# Interface chemistry of an antibody Fv against a YCII-related protein

The target is a YCII-related domain-containing protein from Cystobacterineae. The site considered here combines a helical surface, a short stretch of strand and the neighbouring loops.

Target sequence: MPSSLFFARLVPNRPDFPLSMTADEQATMRAHGEFLQGQFAAGTLVVAGPVLDPAGVFGMAVFEAESLDEVHRLLERDPARAVGRYEVASMGPSIVRPARPAGS

Starting antibody Fv: VH: EVQLVQSGAEVKKPGESLKISCKGSGYTNTISGDGWVRQMPGKGLEWMGIIVPLSSIIRYSPSFQGQVTISADKSITTAYLQWSSLKASDTAMYYCARNELKDKYTPLHWGQGTLVTVSS VL: DIVMTQTPLSSPVTLGQPASISCRSSQSLLSFWLHTHFYWLQQRPGQPPRLLIYEVSNRASGVPDRFSGSGAGTDFTLKISRVEAEDVGVYYCMQAYASPYTFGGGTKVEIK

Structure prediction before any mutation:
Amino acid sequence: MPSSLFFARLVPNRPDFPLSMTADEQATMRAHGEFLQGQFAAGTLVVAGPVLDPAGVFGMAVFEAESLDEVHRLLERDPARAVGRYEVASMGPSIVRPARPAGS
Amino acid sequence: EVQLVQSGAEVKKPGESLKISCKGSGYTNTISGDGWVRQMPGKGLEWMGIIVPLSSIIRYSPSFQGQVTISADKSITTAYLQWSSLKASDTAMYYCARNELKDKYTPLHWGQGTLVTVSS
Amino acid sequence: DIVMTQTPLSSPVTLGQPASISCRSSQSLLSFWLHTHFYWLQQRPGQPPRLLIYEVSNRASGVPDRFSGSGAGTDFTLKISRVEAEDVGVYYCMQAYASPYTFGGGTKVEIK
């Protein structure tokens, strides 16, 4: 059963979020980071990070999963849903850099 | 580099209104916020609040909520701080400060300050 | 609100000697996704504040290498390895980790 790649965009509930987080929102973002680290260790998260778009910062992630529904179910567990919403789409054929050799 | 230029010193009486300005050299293609800082004579720095001009969202520190109005006009890259009715206790130096969200960092840039003196 | 507590309040220093300023936050400033928005500012007599150190330990442009910042979580330190006459002024820590942003009470550095 082949897995596919899925692009996920996390759009904050307000565009100024990185400049105006409350202490509670910072705690939510730490829990979000722990969630992503867990997915990275499990091999389901390929890459994630903030995208510094001048029109508004958003989070991006690429997941490896068997279906879009699987990604939606996975993201239901992300604490960041309290401060933003996910937009998810299937990716077409992709070019991915191979893992670096041991000892590099 | 961001350069922030504030309007000149003001001498006012209690009850008068006032609007002071902070003009930047231009908003970049990055997210920025324009903040205001009060320094009362002989005292430290107090954060008053911030506006994000692209979204027009304003956040005030609790002690300044309802006491001042922060605004901006992004077409001329200018942030404003205004009072509807000045008090003698508003006598202070007021600085603007700009946070810019860039690749990894949010540098702070400071204006030269505007001295506001409110006396009967 | 995050309280920033600076010590000492005053730091008289012999020219050429080191100075060390501490800042403690009332809660952790550790950010997983974004860098720590912790700043050191310098205010020379009669001048506006200027950015000295950003993100705990990075010197702003034009800041001499005798200034260094360190720390993590709740405890942060600014060191001046050899104080010069131009270093006289008040130094503030600042957090932009959570709204509202807050400052430390300031530390006056002066030559004795």

All structures and effects on binding described here are computed, not measured. Residues are numbered sequentially along each chain, not by an antibody convention. Each step mutates the parent, meaning the best design so far, and is compared with it.

## 1. Heavy-chain I57K

Heavy-chain Ile57, in CDR-H2, rests against target Arg14, Pro15 and Asp16. With I57K the design scores below the parent. The new side chain cannot be placed reliably, but a positive charge beside Arg14 is plausibly unwelcome.

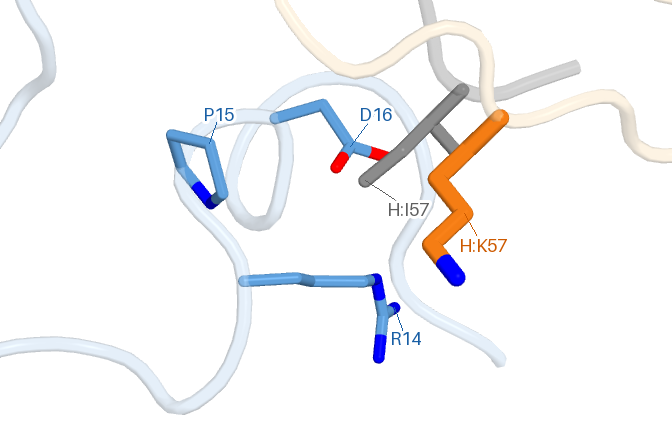
Heavy-chain I57K, with the old side chain in gray, the new one in orange and target Arg14, Pro15 and Asp16 in blue. Only one of the repeated predictions is pictured each time, with dashes for its possible hydrogen bonds; a bond that most other predictions lack is treated as absent in the text.

## 2. Light-chain F32W

F32W enlarges a light-chain CDR-L1 ring that lies on the target helix at Gly33 and Gln37. The variant scores about level with the parent and is not kept. Tryptophan covers target Met29, His32 and Gly33, while light-chain Trp33 loses target Leu36 and Ala48, so gains and losses may cancel.

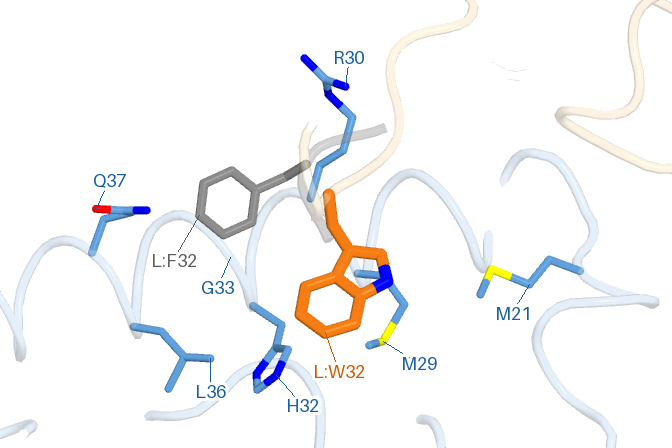
Light-chain F32W near target Met29, His32, Gly33, Leu36 and Gln37.

## 3. Heavy-chain R59Q

Heavy-chain Arg59, in CDR-H2, forms a salt bridge with target Asp16 and touches Ser20, although it lies near the like charge of Arg14. R59Q is less likely to bind, by the model. Its geometry is uncertain, but losing the salt bridge probably costs more than relieving the repulsion returns.

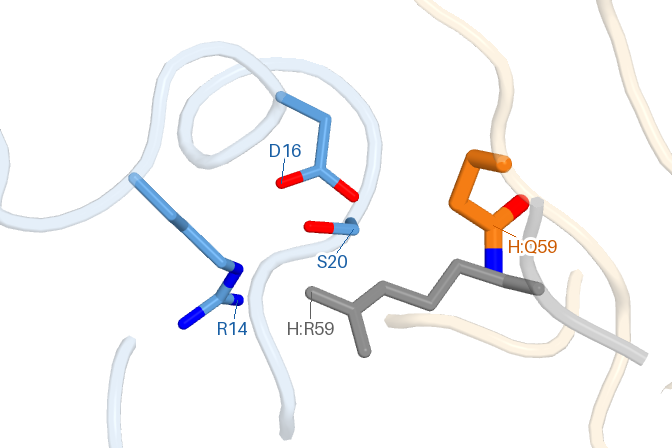
Heavy-chain R59Q beside target Arg14, Asp16 and Ser20.

## 4. Heavy-chain I57H and K102Y, light-chain W33Y

Heavy-chain I57H alters the contact with target Arg14 through Asp16, and K102Y replaces a CDR-H3 lysine that grazes target Leu52. Light-chain W33Y shrinks a framework ring lying on target Leu36, Ala48, Gly49 and Pro50. Together they score below the parent. Reduced nonpolar coverage is one possible cause, but no dependable structure emerges and the three effects cannot be separated.

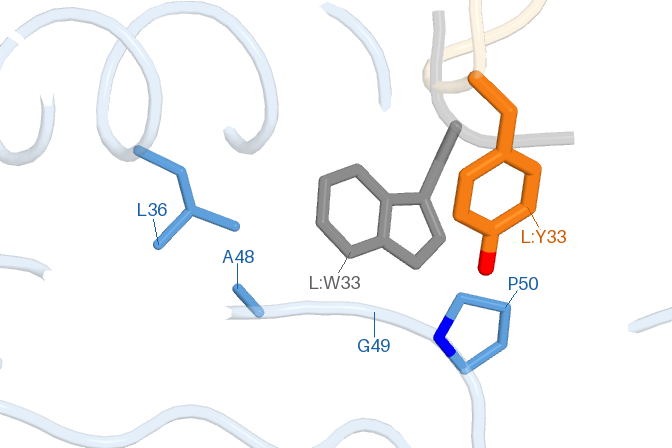
Light-chain W33Y with target Leu36, Ala48, Gly49 and Pro50.

## 5. Light-chain F32W and Y101T

Light-chain F32W, at the contact with target Gly33 and Gln37, is paired with Y101T, which replaces a CDR-L3 tyrosine hydrogen-bonded to the backbone of target Leu19. The model finds this pair less likely to bind. Its contacts are unresolved, but because F32W alone changes little, suspicion falls on Y101T. Threonine is probably too short to reach the same backbone.

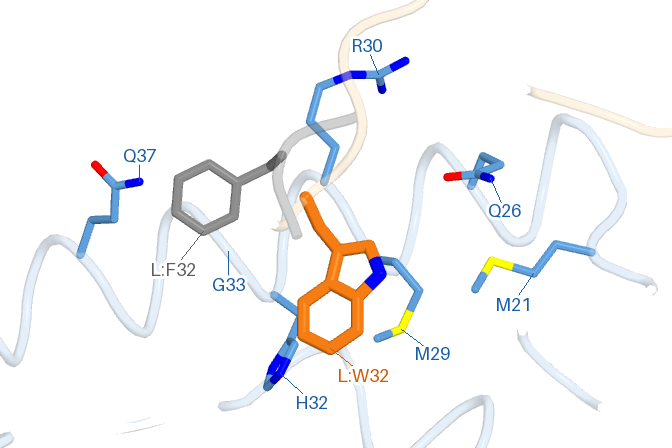
Light-chain F32W near target Met29, Arg30, His32, Gly33 and Gln37.

## 6. Heavy-chain K102F

K102F puts an aromatic ring in place of heavy-chain Lys102, which only brushes target Leu52. The result scores below the parent. No trustworthy arrangement is predicted, and so marginal an original contact does not explain the loss.

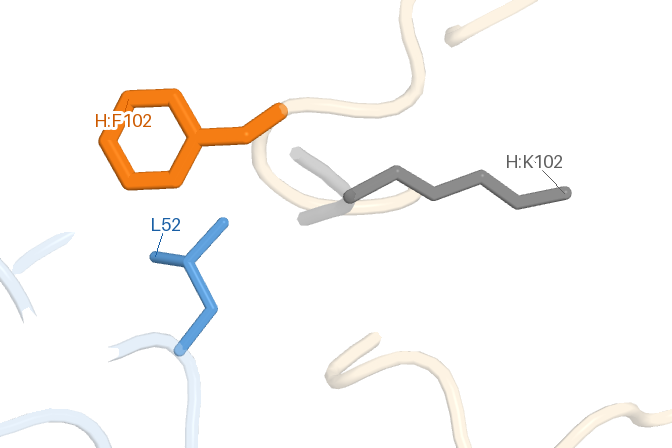
Heavy-chain K102F laid onto the parent's pose, beside target Leu52.

## 7. Light-chain L34S

Light-chain Leu34, a framework residue, makes glancing contact with target Pro18 and Met21. L34S leaves the design less likely to bind, by the model. The serine's placement is unclear, though a small polar group may support this nonpolar edge, or the adjacent light-chain Trp33, less well.

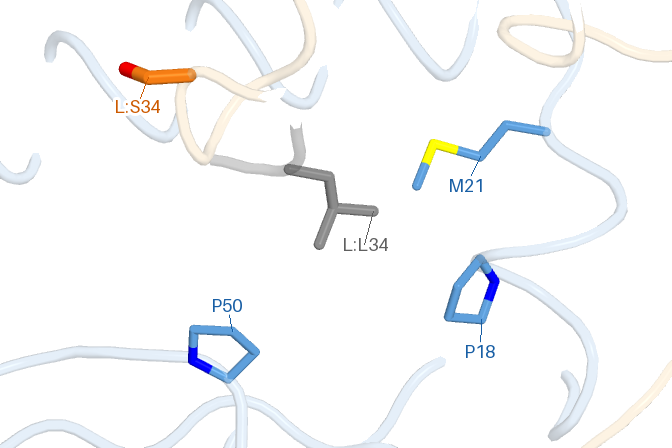
Light-chain L34S superimposed on the parent's pose, with target Pro18, Met21 and Pro50.

## 8. Heavy-chain R59N and D103S, light-chain Y101I

Heavy-chain R59N replaces the salt-bridge partner of target Asp16, and D103S changes a CDR-H3 residue at the fringe of target Leu52. Light-chain Y101I replaces the tyrosine bonded to the target Leu19 backbone. The combination scores below the parent, with no settled geometry. This agrees with steps 3 and 5, since asparagine carries no charge and isoleucine no hydroxyl, but the share of each mutation is unknown.

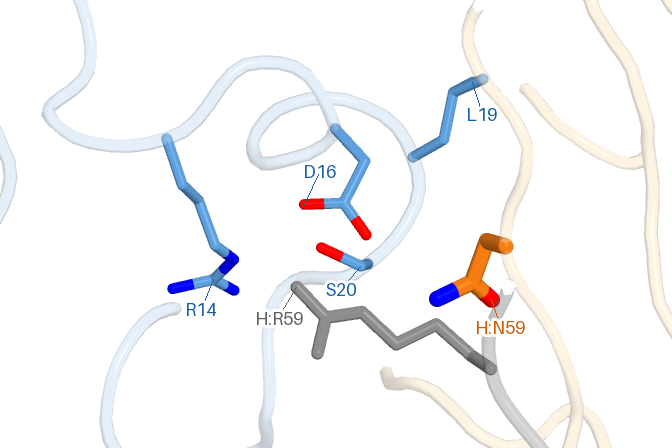
Heavy-chain R59N with target Arg14, Asp16, Leu19 and Ser20.

## 9. Heavy-chain S32T

S32T adds a methyl group to heavy-chain Ser32, a CDR-H1 residue just within reach of target Leu19. By the model, binding becomes less likely. The branched side chain might crowd its own loop, but the structure is too uncertain to show a cause.

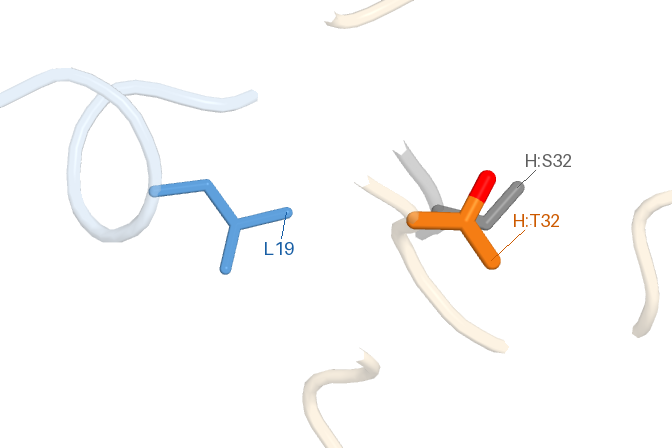
Heavy-chain S32T beside target Leu19.

## 10. Heavy-chain R59F, light-chain F32S and W33Y

Heavy-chain R59F replaces the arginine paired with target Asp16. Light-chain F32S and W33Y change the adjacent rings that cover the target helix and strand, including Gly33, Leu36 and Pro50. This variant scores below the parent and cannot be positioned with confidence. Loss of the charge pair and of aromatic surface could both contribute.

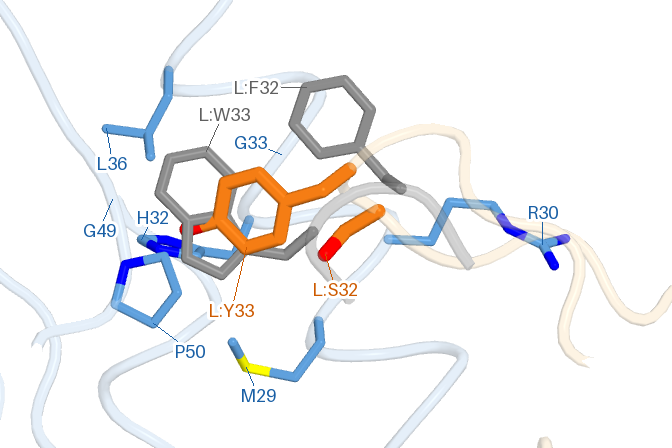
Light-chain W33Y and F32S near target Met29, His32, Gly33, Leu36, Gly49 and Pro50.

## 11. Light-chain S99T

Light-chain Ser99, in CDR-L3, touches target Ser20 and shares a backbone-to-backbone hydrogen bond with Met21. S99T scores above the parent and is carried forward. Threonine retains both contacts and adds a further hydrogen bond to the Met21 backbone. Its branching may hold the hydroxyl in a suitable orientation, where serine is freer to rotate.

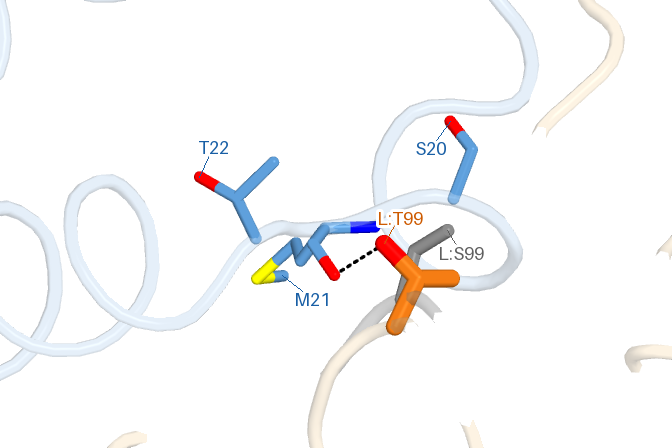
Light-chain S99T alongside target Ser20, Met21 and Thr22.

## 12. Heavy-chain P53S, light-chain L30E and F38L

Heavy-chain P53S, in CDR-H2, and light-chain F38L, in the framework, change residues with no persistent target contact. Light-chain L30E replaces a CDR-L1 leucine that skims target Arg30. The model rates the variant more likely to bind, and it becomes the parent.

Heavy-chain Ser53 now brushes target Asp16, light-chain Glu30 still only skims Arg30, and light-chain Leu38 stays clear of the target. Heavy-chain Asn29, Ile31 and Ser55 lose packing against target Pro54, Val57 and Pro15, respectively. These contacts do not explain the gain, although a freer CDR-H2 backbone or longer-range attraction to Arg30 might.

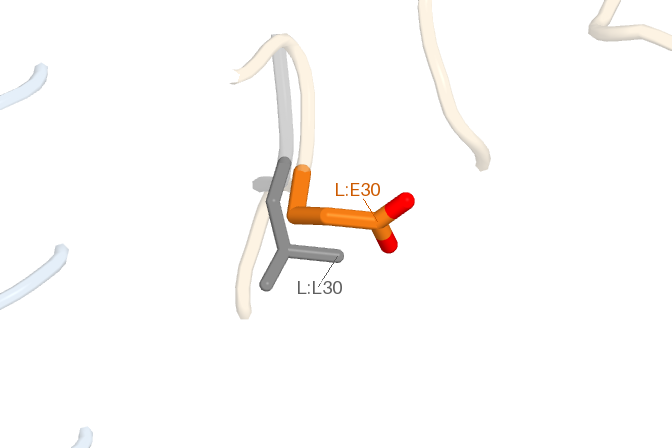
Light-chain L30E, with no target residue near enough to be drawn.

## 13. Light-chain F32N, W33F and T99S

In this parent, light-chain Phe32 meets target Gly33, Leu36 and Gln37, and light-chain Trp33 spans target Met29, His32, Leu36, Gly49 and Pro50. F32N and W33F are combined with T99S, which restores serine beside target Ser20 and Met21. The set scores below the parent.

Asparagine scarcely reaches the helix, phenylalanine covers target Leu36 and Ala48 through Pro50 but not Met29 or His32, and serine keeps only the backbone-to-backbone bond. Heavy-chain Leu101 gains target Pro18 and Leu19 as heavy-chain Ile31 loses Leu19. Thinner helix coverage and the reversal of step 11 probably both matter.

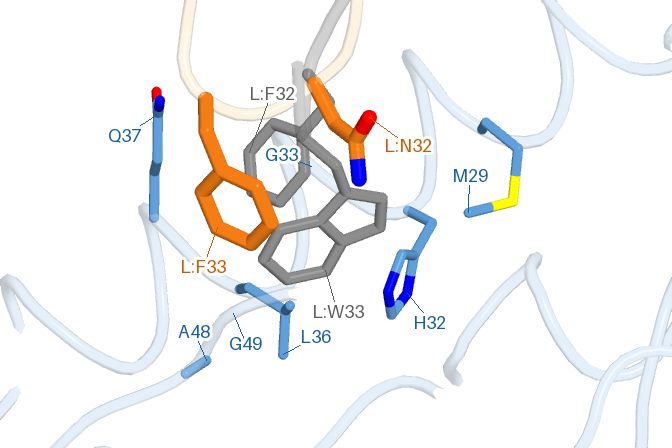
Light-chain W33F and F32N, with the parent laid onto the new pose, near target Met29, His32, Gly33, Leu36 and Gly49.

## 14. Heavy-chain S53V

S53V places a branched nonpolar group at heavy-chain Ser53, which lightly touches target Asp16. The predicted likelihood of binding is about unchanged, so serine stays. Valine bonds to Asp16 through its backbone, while heavy-chain Ile31 and Asn99 gain packing against target Val57 and Leu19, respectively. A backbone bond needs no particular side chain, which may explain the tolerance.

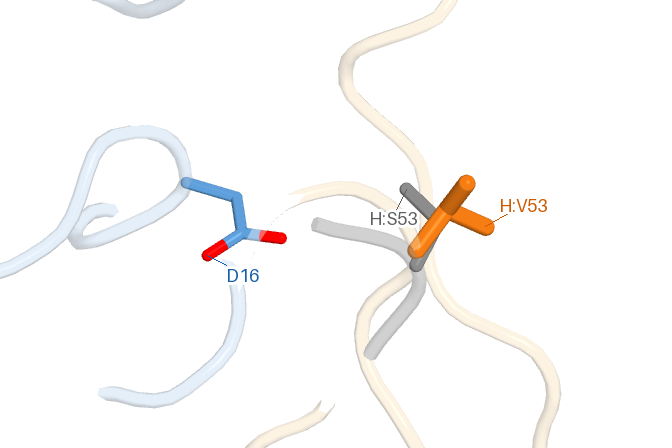
Heavy-chain S53V next to target Asp16.

## 15. Heavy-chain I57D and N99L

Heavy-chain Ile57 now leans only on target Arg14, and heavy-chain Asn99, in CDR-H3, grazes target Leu19. With I57D and N99L the design scores above the parent, and both mutations are retained.

Aspartate keeps the Arg14 packing and adds a salt bridge to it and a hydrogen bond to target Ser20, whereas the new leucine remains marginal. Heavy-chain Ser53 gains a backbone bond to target Asp16, heavy-chain Leu101 meets target Pro18, and light-chain Trp33 bonds to the target Met29 backbone. Heavy-chain Val52 and Arg59 give up contacts with Ser20. Charge complementarity is the likeliest reason and fits the result for lysine in step 1, although I57D is not tested alone.

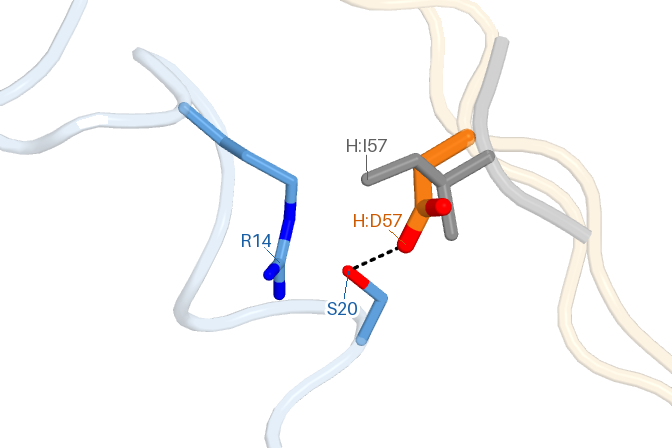
Heavy-chain I57D with target Arg14 and Ser20.

## 16. Heavy-chain D57S, light-chain Y97N

Heavy-chain D57S replaces the partner of target Arg14 and Ser20. Light-chain Y97N replaces a CDR-L3 tyrosine that lies against target Gln26 and hydrogen-bonds to both Gln26 and Arg30. The pair is less likely to bind, by the model.

Serine makes no lasting contact, and asparagine retains only the Gln26 packing. Heavy-chain Leu101 and light-chain Trp33 also lose contacts. Light-chain Ser28 and Glu30 newly engage target Arg30 and Gln26, respectively, but apparently do not make up for the missing salt bridge and hydrogen bonds.

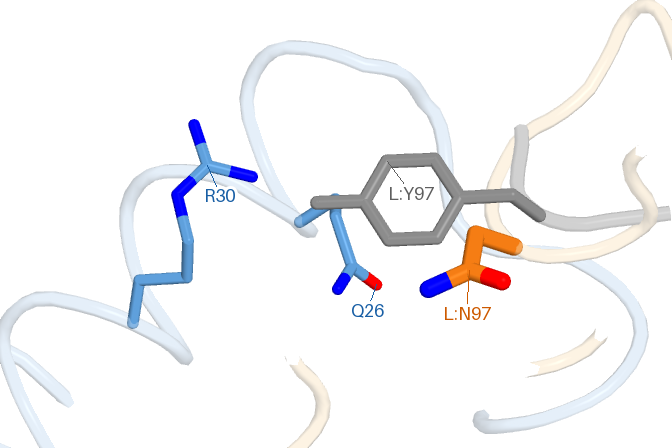
Light-chain Y97N beside target Gln26 and Arg30.

## 17. Heavy-chain G33R and S55R, light-chain F32M

Heavy-chain G33R changes a CDR-H1 glycine at the edge of target Leu19, and S55R a CDR-H2 serine bonded to target Asp16 through backbone and side chain. Light-chain F32M replaces the ring on target Gly33 and Gln37. The variant scores far below the parent. No reliable complex is predicted, but two long arginines may simply not fit where such small residues sit.

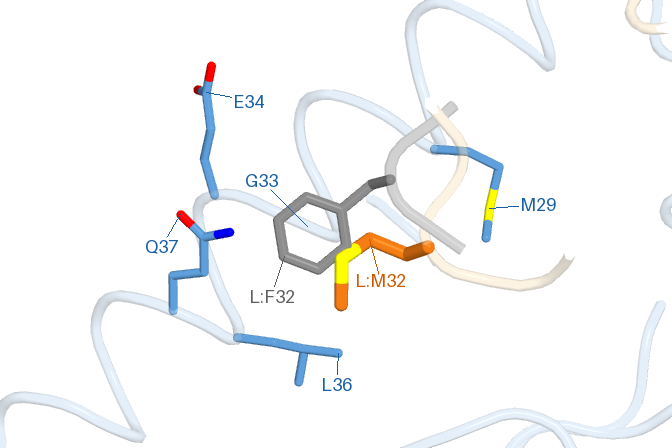
Light-chain F32M near target Met29, Gly33, Glu34, Leu36 and Gln37.

## 18. Heavy-chain G33S and S55D, light-chain F32I

The same positions, facing target Leu19, Asp16 and the helix, now receive heavy-chain G33S and S55D and light-chain F32I. By the model, this design is far less likely to bind.

The new serine still only brushes Leu19, the aspartate holds no contact, and the isoleucine keeps target Gly33 but not Gln37. Heavy-chain Ile31, Val52 and Ser53 lose contacts with target Pro54, Leu19 and Asp16, respectively, while light-chain Trp33 gains target Gly59. Repulsion from Asp16 may displace CDR-H2, although no single mutation is isolated.

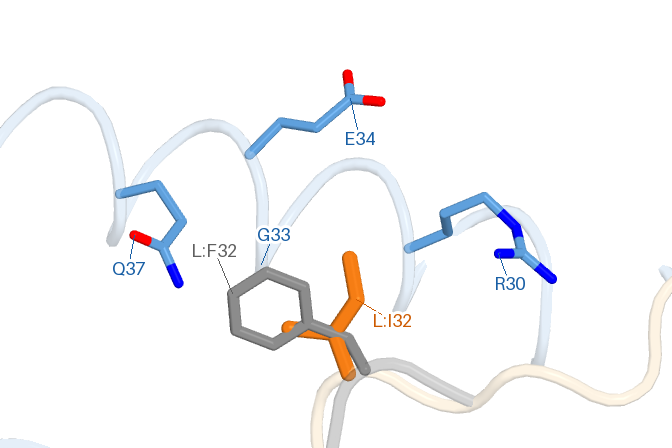
Light-chain F32I with target Arg30, Gly33, Glu34 and Gln37.

## The resulting design and what the target favors

The best design is that of step 15, which scores far above the start and has a confidently predicted interface. It carries heavy-chain P53S, I57D and N99L, and light-chain L30E, F38L and S99T.

Final sequence: VH: EVQLVQSGAEVKKPGESLKISCKGSGYTNTISGDGWVRQMPGKGLEWMGIIVSLSSDIRYSPSFQGQVTISADKSITTAYLQWSSLKASDTAMYYCARLELKDKYTPLHWGQGTLVTVSS VL: DIVMTQTPLSSPVTLGQPASISCRSSQSLESFWLHTHLYWLQQRPGQPPRLLIYEVSNRASGVPDRFSGSGAGTDFTLKISRVEAEDVGVYYCMQAYATPYTFGGGTKVEIK

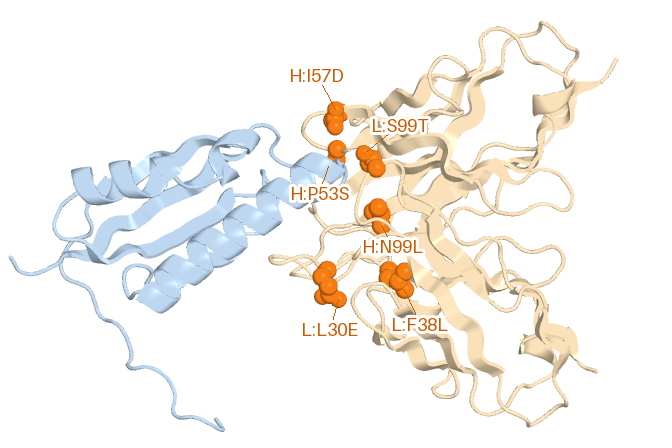
The final complex, with the target in pale blue, the binder in pale orange and side chains that differ from the start as orange spheres.

At target Arg14 and Asp16, the predictions favor short polar side chains in heavy-chain CDR-H2: an acid at position 57 and a small hydrogen-bond donor at 55, while 53 accepts serine or valine. Nonpolar heavy-chain Ile31, Val52, Leu54 and Leu101 cover the surroundings, including target Pro15, Pro18, Leu19 and Pro54. Arginine is preferred to glutamine at heavy-chain 59 in the starting design, although its salt bridge is absent from the final model.

On the light chain, the predictions favor large aromatic rings at 32 and 33 over the target helix and strand, with leucine at 34. In CDR-L3, they favor tyrosine at 97 for target Gln26 and Arg30, threonine at 99 for the target Met21 backbone, and tyrosine at 101 for the target Leu19 backbone.

Single mutations argue against lysine at heavy-chain 57, threonine at heavy-chain 32, phenylalanine at heavy-chain 102 and serine at light-chain 34, so even faint contacts are not free to change. Combined mutations argue, less specifically, against shrinking the light-chain aromatics that face the target, enlarging heavy-chain Gly33, or placing either charge at heavy-chain 55.